# Tuning a nanobody against a putative pyridoxamine 5'-phosphate oxidase domain protein

The target is a Pseudomonadota protein annotated as containing a putative pyridoxamine 5'-phosphate oxidase domain. The site centers on an acid-rich helical stretch, bordered by strands and loops.

Target sequence: MTEAIFRGISGRLHRFSVHRPHEQFAVAPAVYCFARPGPGGRGWTPLFLSRTGNLAKRLASHEQWPEAQLLGATHILIHQHDERDAREYVEADLAEALRPSMNGPFFDAELTETAEEGVVRLVWAA

Starting nanobody: QVQLQESGGGLVQAGGSLRLSCAASGRTDYIHVEGWFRQAPGKEREFVAAIRVFTGRTYDADSVKGRFAISRDNAKNTVYLQMNSLKPEDTAVYYCAASSNGRGVRLEEGYRYWGQGTQVTVSS

Predicted structure:
Amino acid sequence: MTEAIFRGISGRLHRFSVHRPHEQFAVAPAVYCFARPGPGGRGWTPLFLSRTGNLAKRLASHEQWPEAQLLGATHILIHQHDERDAREYVEADLAEALRPSMNGPFFDAELTETAEEGVVRLVWAA
Amino acid sequence: QVQLQESGGGLVQAGGSLRLSCAASGRTDYIHVEGWFRQAPGKEREFVAAIRVFTGRTYDADSVKGRFAISRDNAKNTVYLQMNSLKPEDTAVYYCAASSNGRGVRLEEGYRYWGQGTQVTVSS
Repeated sequence: MTEAIFRGISGRLHRFSVHRPHEQFAVAPAVYCFARPGPGGRGWTPLFLSRTGNLAKRLASHEQWPEAQLLGATHILIHQHDERDAREYVEADLAEALRPSMNGPFFDAELTETAEEGVVRLVWAA
Repeated sequence: QVQLQESGGGLVQAGGSLRLSCAASGRTDYIHVEGWFRQAPGKEREFVAAIRVFTGRTYDADSVKGRFAISRDNAKNTVYLQMNSLKPEDTAVYYCAASSNGRGVRLEEGYRYWGQGTQVTVSS
């Protein structure tokens, strides 16, 4: 199993395990990322970043996965963590640094609900 | 577990200035955003200003733009709200809030930790 490492806006490094999209994912809380291979086949380009309290439930039917595939996503990257504040921090730290294309202007958007237990409701404001 | 303590509220004449402080303690290493909200009697709590811890980017409500400025002292884990050109309409209880969440910085739902509030009263 390969790993990916991303640096957040804080300067901290965050470690992700690399998974094929059809794997059977654990019932576990995590930060997850839809990704394609990076330039020259090196590393990973993050396309969509989010978090969930339950990976298995969230990834069983993810409405943004088809768009990620059209953008070239081949893998799902997982950072498992039991603490909600830690998952929120990792997501925010990386969203600001990496600005995945499907997340829009994460820090500029009027996003409403935060995900807990695998449900996220977002309201794009442009 | 984050505890927030506001200070600096009080009575001030219209046109005057106040600086509010909010000291954070506890598990502050996950804080990503800090902000200020206010609630006048009989009204819903409303967004005033917010700041991102690591970039220093700030957000202001239109009603206070140009008059209020949020800033942060990272070494002290303390956020400030400088309030200038105060109006009677600024009279409210001001609440400090903090979040590990980078989403919804203008929405009270984006903040998990709240102070108990400090009263600001602007007399005419």

All structures and binding outcomes here are computed, not measured. Residues are numbered sequentially along each chain, not by an antibody scheme. Each trial mutates the incumbent, the best design so far, and only a mutation that improves on it is carried forward.

## CDR2 and the base of CDR3

The first trial changes the binder's Tyr59 to Leu in CDR2, where the tyrosine grazes target Phe107 and Asp108. The mutation is predicted to make binding no different. Leucine still brushes that aspartate, and binder Leu107 settles against target Leu111, suggesting the ring is dispensable.

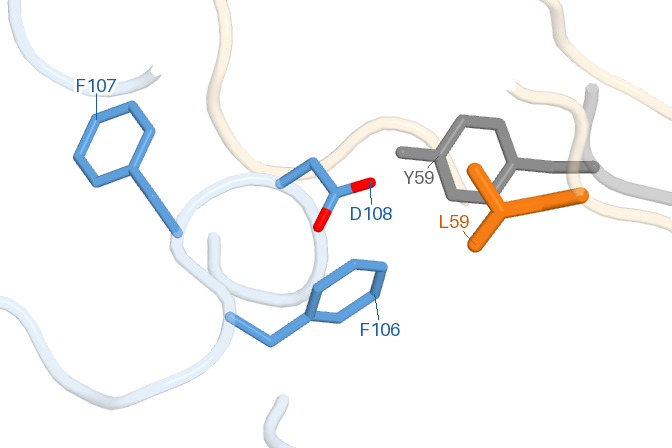
Tyr59 to Leu, with the old side chain gray, the new one orange, and target Phe106, Phe107 and Asp108 blue. Only one of the repeated predictions is pictured each time, with dashes for its possible hydrogen bonds; only those that persist from model to model count as bonds in the text.

Arg57 to Asn replaces a CDR2 residue that forms a salt bridge with target Asp108. With this mutation included, the binder is expected to track the incumbent closely. Asparagine finds no lasting partner, so the bridge probably contributes little.

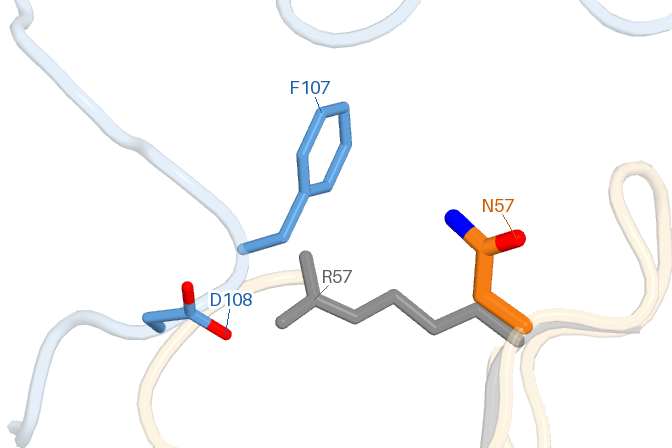
Arg57 to Asn beside target Phe107 and Asp108.

Arg112 to His alters a CDR3 residue that lies against target Arg84 and pairs with target Asp85 and Glu88. In predicted binding, this is a large step backward. No reliable bound arrangement emerges. Histidine, shorter and mostly neutral, likely cannot engage both acids.

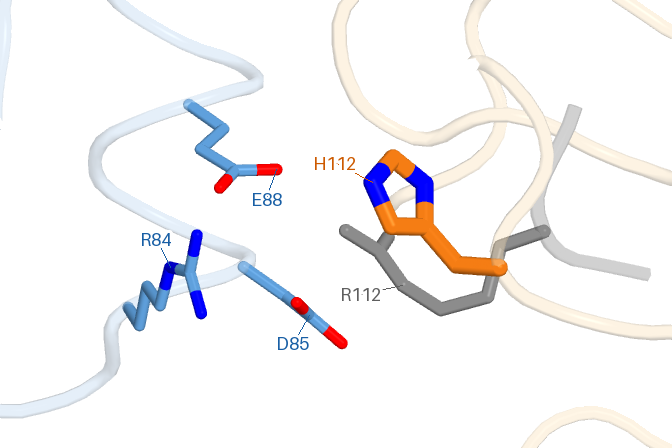
Arg112 to His with target Arg84, Asp85 and Glu88.

Tyr59 to Trp enlarges the CDR2 ring that skims target Phe107 and Asp108. With it, the binder is predicted to grip worse. Tryptophan holds no stable contact, and binder Arg52 loses its hydrogen bond to the target's Phe107 backbone. Since leucine is tolerated, excess bulk may be the problem.

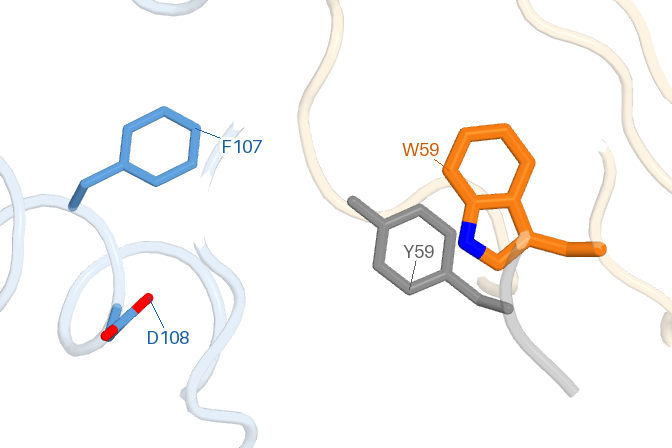
Tyr59 to Trp near target Phe107 and Asp108.

## CDR3 along the acidic helix and nearby loop

Ser100 to His replaces a small binder residue that rests on target Asp85 and hydrogen-bonds to both it and target Glu88. The variant shows greatly reduced binding in the model. Histidine keeps the aspartate contacts but loses the glutamate bond, suggesting that a ring fits poorly where a hydroxyl reaches both acids.

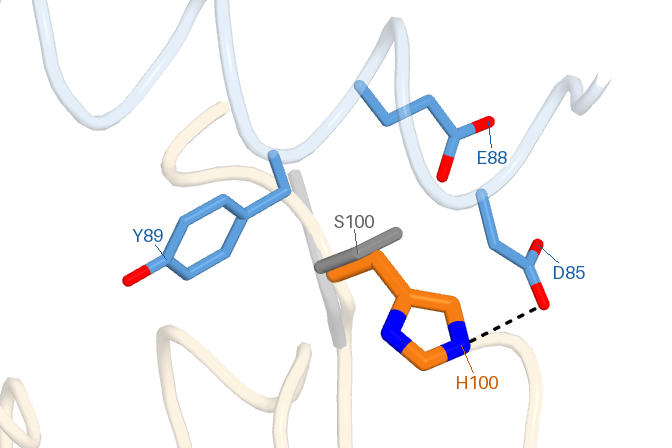
Ser100 to His with target Asp85, Glu88 and Tyr89.

Next door, Asn101 to Asp adds charge to a binder residue lightly touching target Arg51, Glu88 and Ala92. This leaves predicted binding about the same. Aspartate forms a salt bridge with target Arg51 but sits close to target Glu88 and Glu91, so attraction and repulsion may cancel.

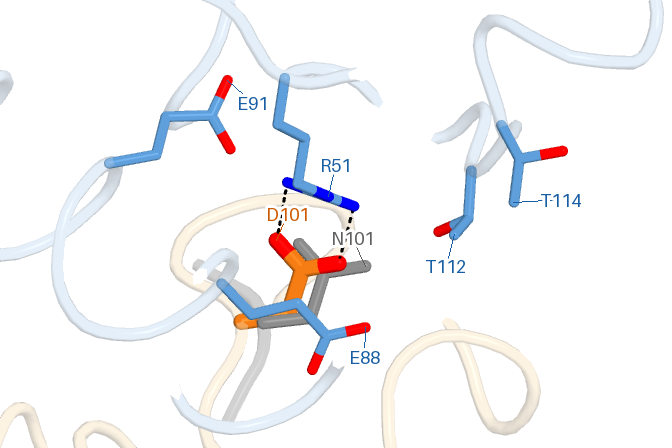
Asn101 to Asp among target Arg51, Glu88 and Glu91.

Arg103 to Phe replaces a binder side chain that hydrogen-bonds to target Ser50, pairs with target Glu91 and leans on target Phe106 and Leu111. As long as it carries this mutation, the binder is expected to underperform the incumbent. The ring nestles against target Phe106 and Phe107, but hydrophobic contact apparently cannot replace the polar bonds.

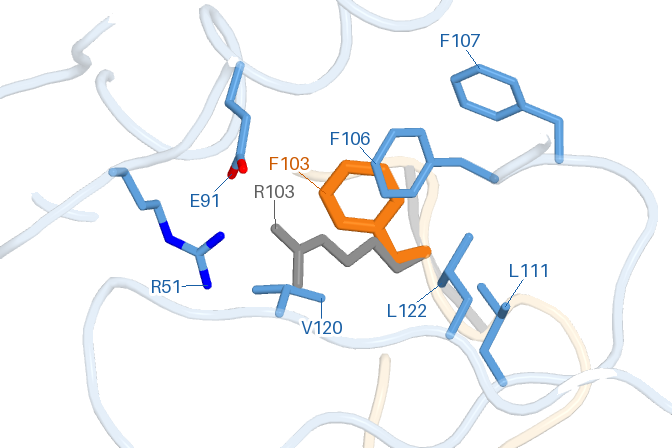
Arg103 to Phe with target Glu91, Phe106, Phe107 and Leu111.

Asn101 to Arg puts a positive charge at the binder position loosely touching target Arg51, Glu88 and Ala92. In computed binding, it is neither a gain nor a loss. Arginine lies against target Glu88 but approaches the target's like-charged Arg51. These mixed surroundings seem to favor neither charge.

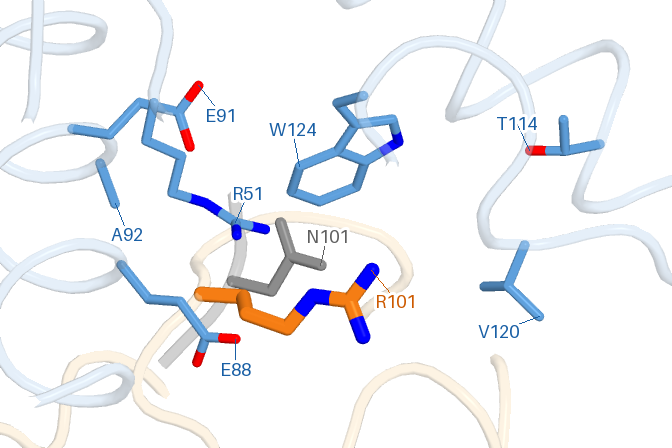
Asn101 to Arg among target Arg51, Glu88, Glu91 and Ala92.

Leu107 to Ile reshapes a binder side chain that just reaches target Leu111. With it, the modelled grip is about the same. Isoleucine makes no persistent contact, and binder Arg52 loses its hydrogen bond to the target's Phe107 backbone. Neither interaction appears essential here.

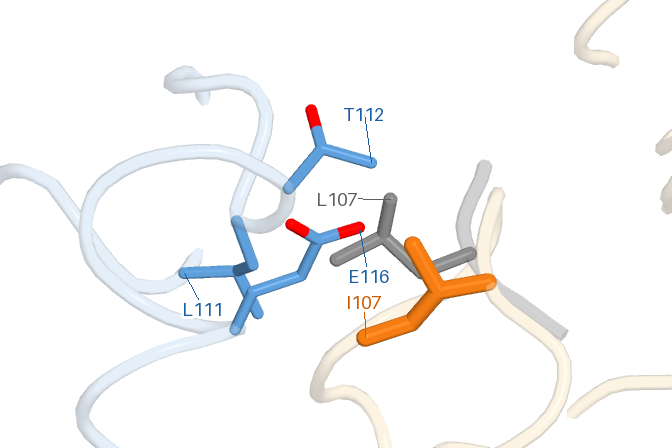
Leu107 to Ile near target Leu111, Thr112 and Glu116.

Ser100 to Trp exchanges the binder hydroxyl bonded to target Asp85 and Glu88 for a double ring. The variant shows sharply reduced predicted binding. The binder cannot be placed with confidence. Together with the histidine result, this suggests there is little room here.

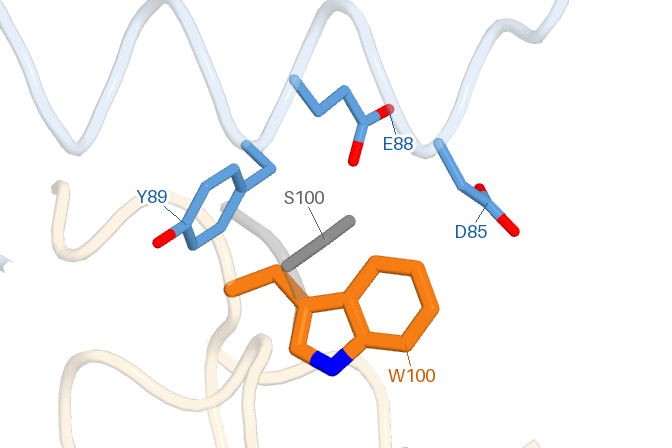
Ser100 to Trp with target Asp85, Glu88 and Tyr89.

Gly102 to Val adds a branched side chain where the binder skims target Ala92 and Phe107. This makes computed binding much weaker. Valine finds no stable partner. Binder Asn101 gains a hydrogen bond to target Glu91, but binder Arg52, Arg57 and Ser100 lose bonds to target Phe107, Asp108 and Asp85, respectively. Such scattered losses suggest that glycine permits a loop shape on which other contacts depend.

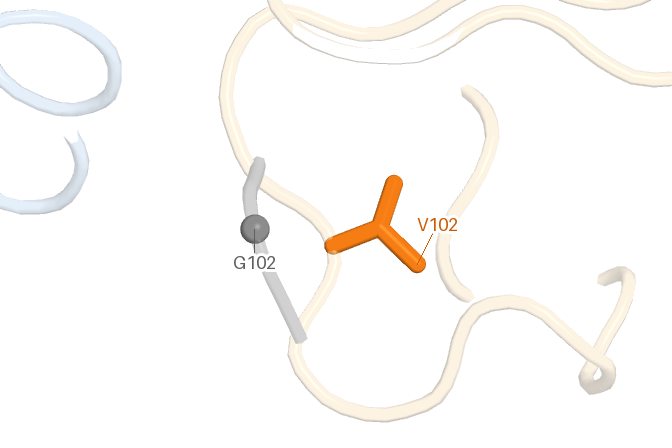
Gly102 to Val, with the old binder overlaid on the new pose and no target residue near enough to draw.

Gly104 to Arg places a long, charged side chain where the binder brushes target Leu111. With it included, the binder is expected to stay level with the incumbent. Binder Ser100 gains a backbone hydrogen bond with target Tyr89, while the arginine engages nothing consistently and may face solvent.

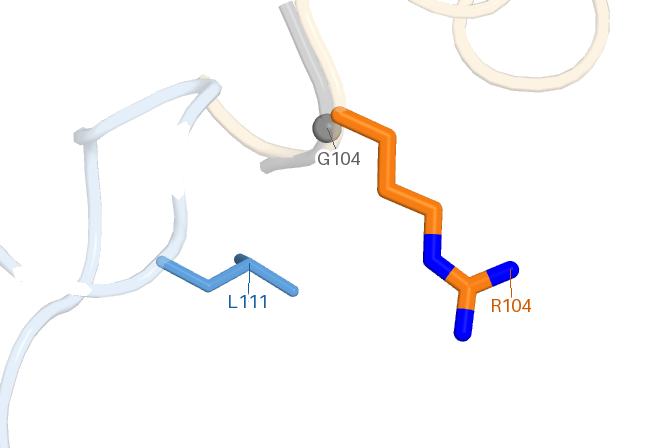
Gly104 to Arg near target Leu111.

Glu109 to Ser removes a negative charge from a CDR3 position with no lasting target contact. In predicted binding it is an improvement, and this variant becomes the incumbent. Serine also stays clear of the target, but binder Arg106 now rests against target Glu110 and forms a salt bridge with it. Removing the acid may free that arginine or ease repulsion from the acidic site.

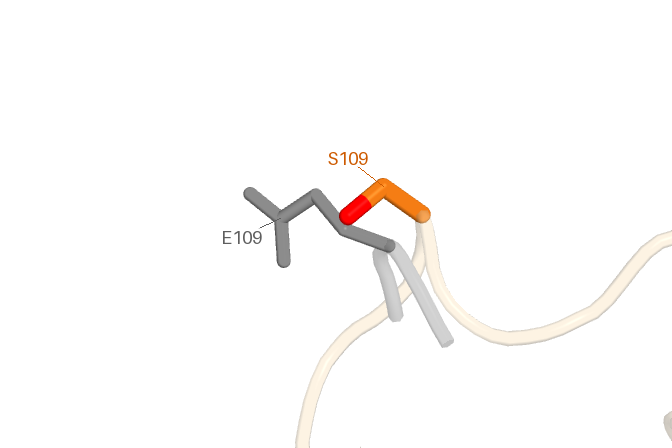
Glu109 to Ser, with no target residue near enough to draw.

Gly104 to Gln, made with Ser109 in place, changes a binder glycine that now grazes target Ala109 and Leu111. With it, the binder is predicted to grip worse. Glutamine only brushes target Ala115. The contacts do not explain why it hurts when arginine is tolerated in the earlier design.

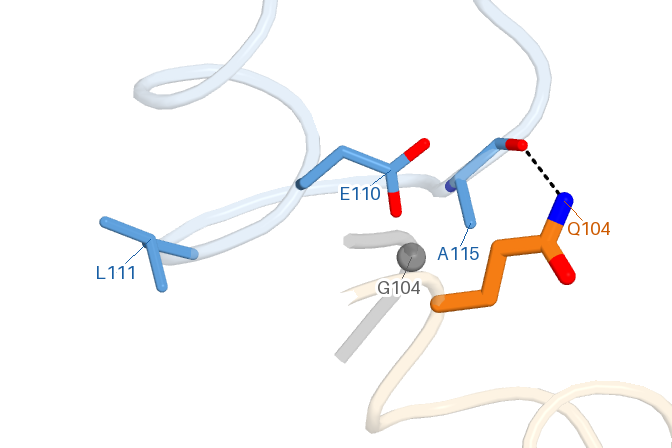
Gly104 to Gln near target Glu110, Leu111 and Ala115.

## CDR2 between the helix and the target's loops

Arg52 to Leu replaces a binder residue that pairs with target Glu96 and hydrogen-bonds to the target's Phe107 backbone. The variant shows reduced binding in the model. Leucine lies against that phenylalanine but makes neither bond. Other contacts rearrange too: binder His32 gives up target Glu96 and gains target Tyr89, while binder Arg103 releases target Ser50. Arginine's polar tip probably helps seat the binder.

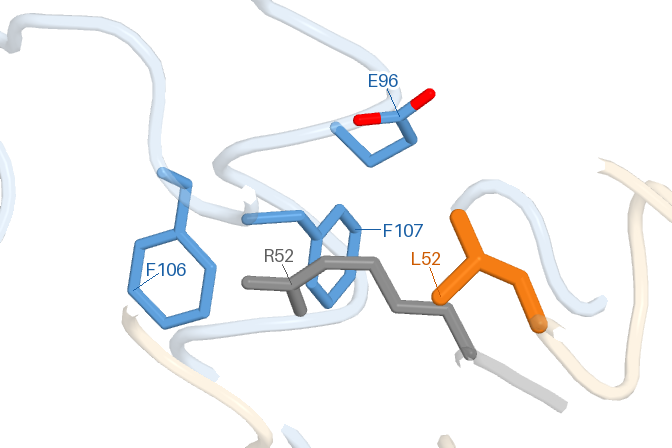
Arg52 to Leu with target Glu96, Phe106 and Phe107.

Phe54 to Val shrinks a binder side chain resting on target Ile9, Ser10 and Tyr89. It makes predicted binding stronger and is carried forward. Valine keeps the first two contacts and drops the tyrosine, while binder Thr55 leaves target Ile9. Binder Asn101 gains hydrogen bonds to target Glu88 and Thr114, so the smaller residue may let CDR3 settle more favorably.

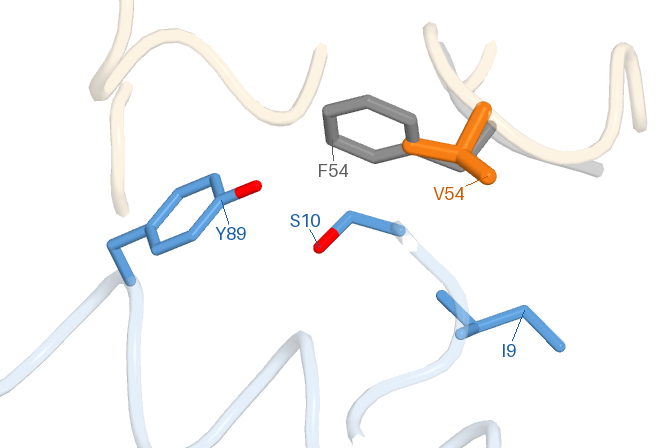
Phe54 to Val with target Ile9, Ser10 and Tyr89.

## The whole interface

The best design combines Glu109 to Ser with Phe54 to Val. It is predicted to bind far better than the starting nanobody, and its interface is modelled with confidence.

Final nanobody: QVQLQESGGGLVQAGGSLRLSCAASGRTDYIHVEGWFRQAPGKEREFVAAIRVVTGRTYDADSVKGRFAISRDNAKNTVYLQMNSLKPEDTAVYYCAASSNGRGVRLESGYRYWGQGTQVTVSS

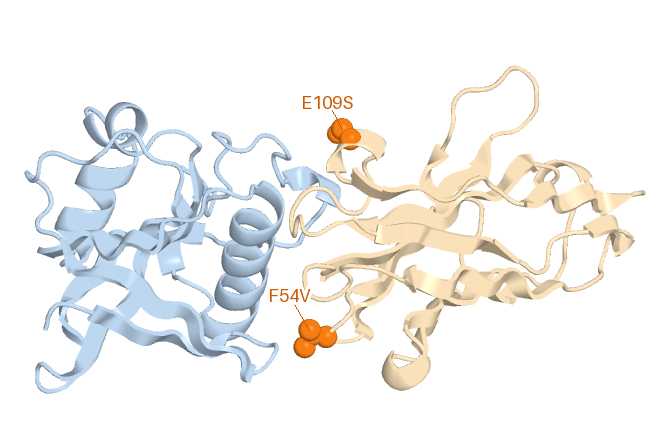
The final complex, with the target pale blue, the binder pale orange, and binder Val54 and Ser109 as orange spheres.

The predictions favor a binder that meets the acidic helix with well-placed polar groups. In CDR3, that means Arg112 and a small Ser100 facing target Asp85 and Glu88, Arg103 reaching target Glu91, and glycine at position 102. In CDR2, they favor arginine over leucine at 52, and a compact valine at 54 against target Ile9 and Ser10. Neutral serine is preferred to glutamate at binder position 109, with binder Arg106 pairing with target Glu110. CDR1 also touches the site through Arg27, Tyr30 and His32, though no trial tests them.

Binder positions 57, 101 and 107 tolerate the substitutions tried, without predicted gain. The computed outcomes argue against rings at binder position 100, valine at 102, tryptophan at 59, glutamine at 104, and giving up the arginines at 52, 103 and 112.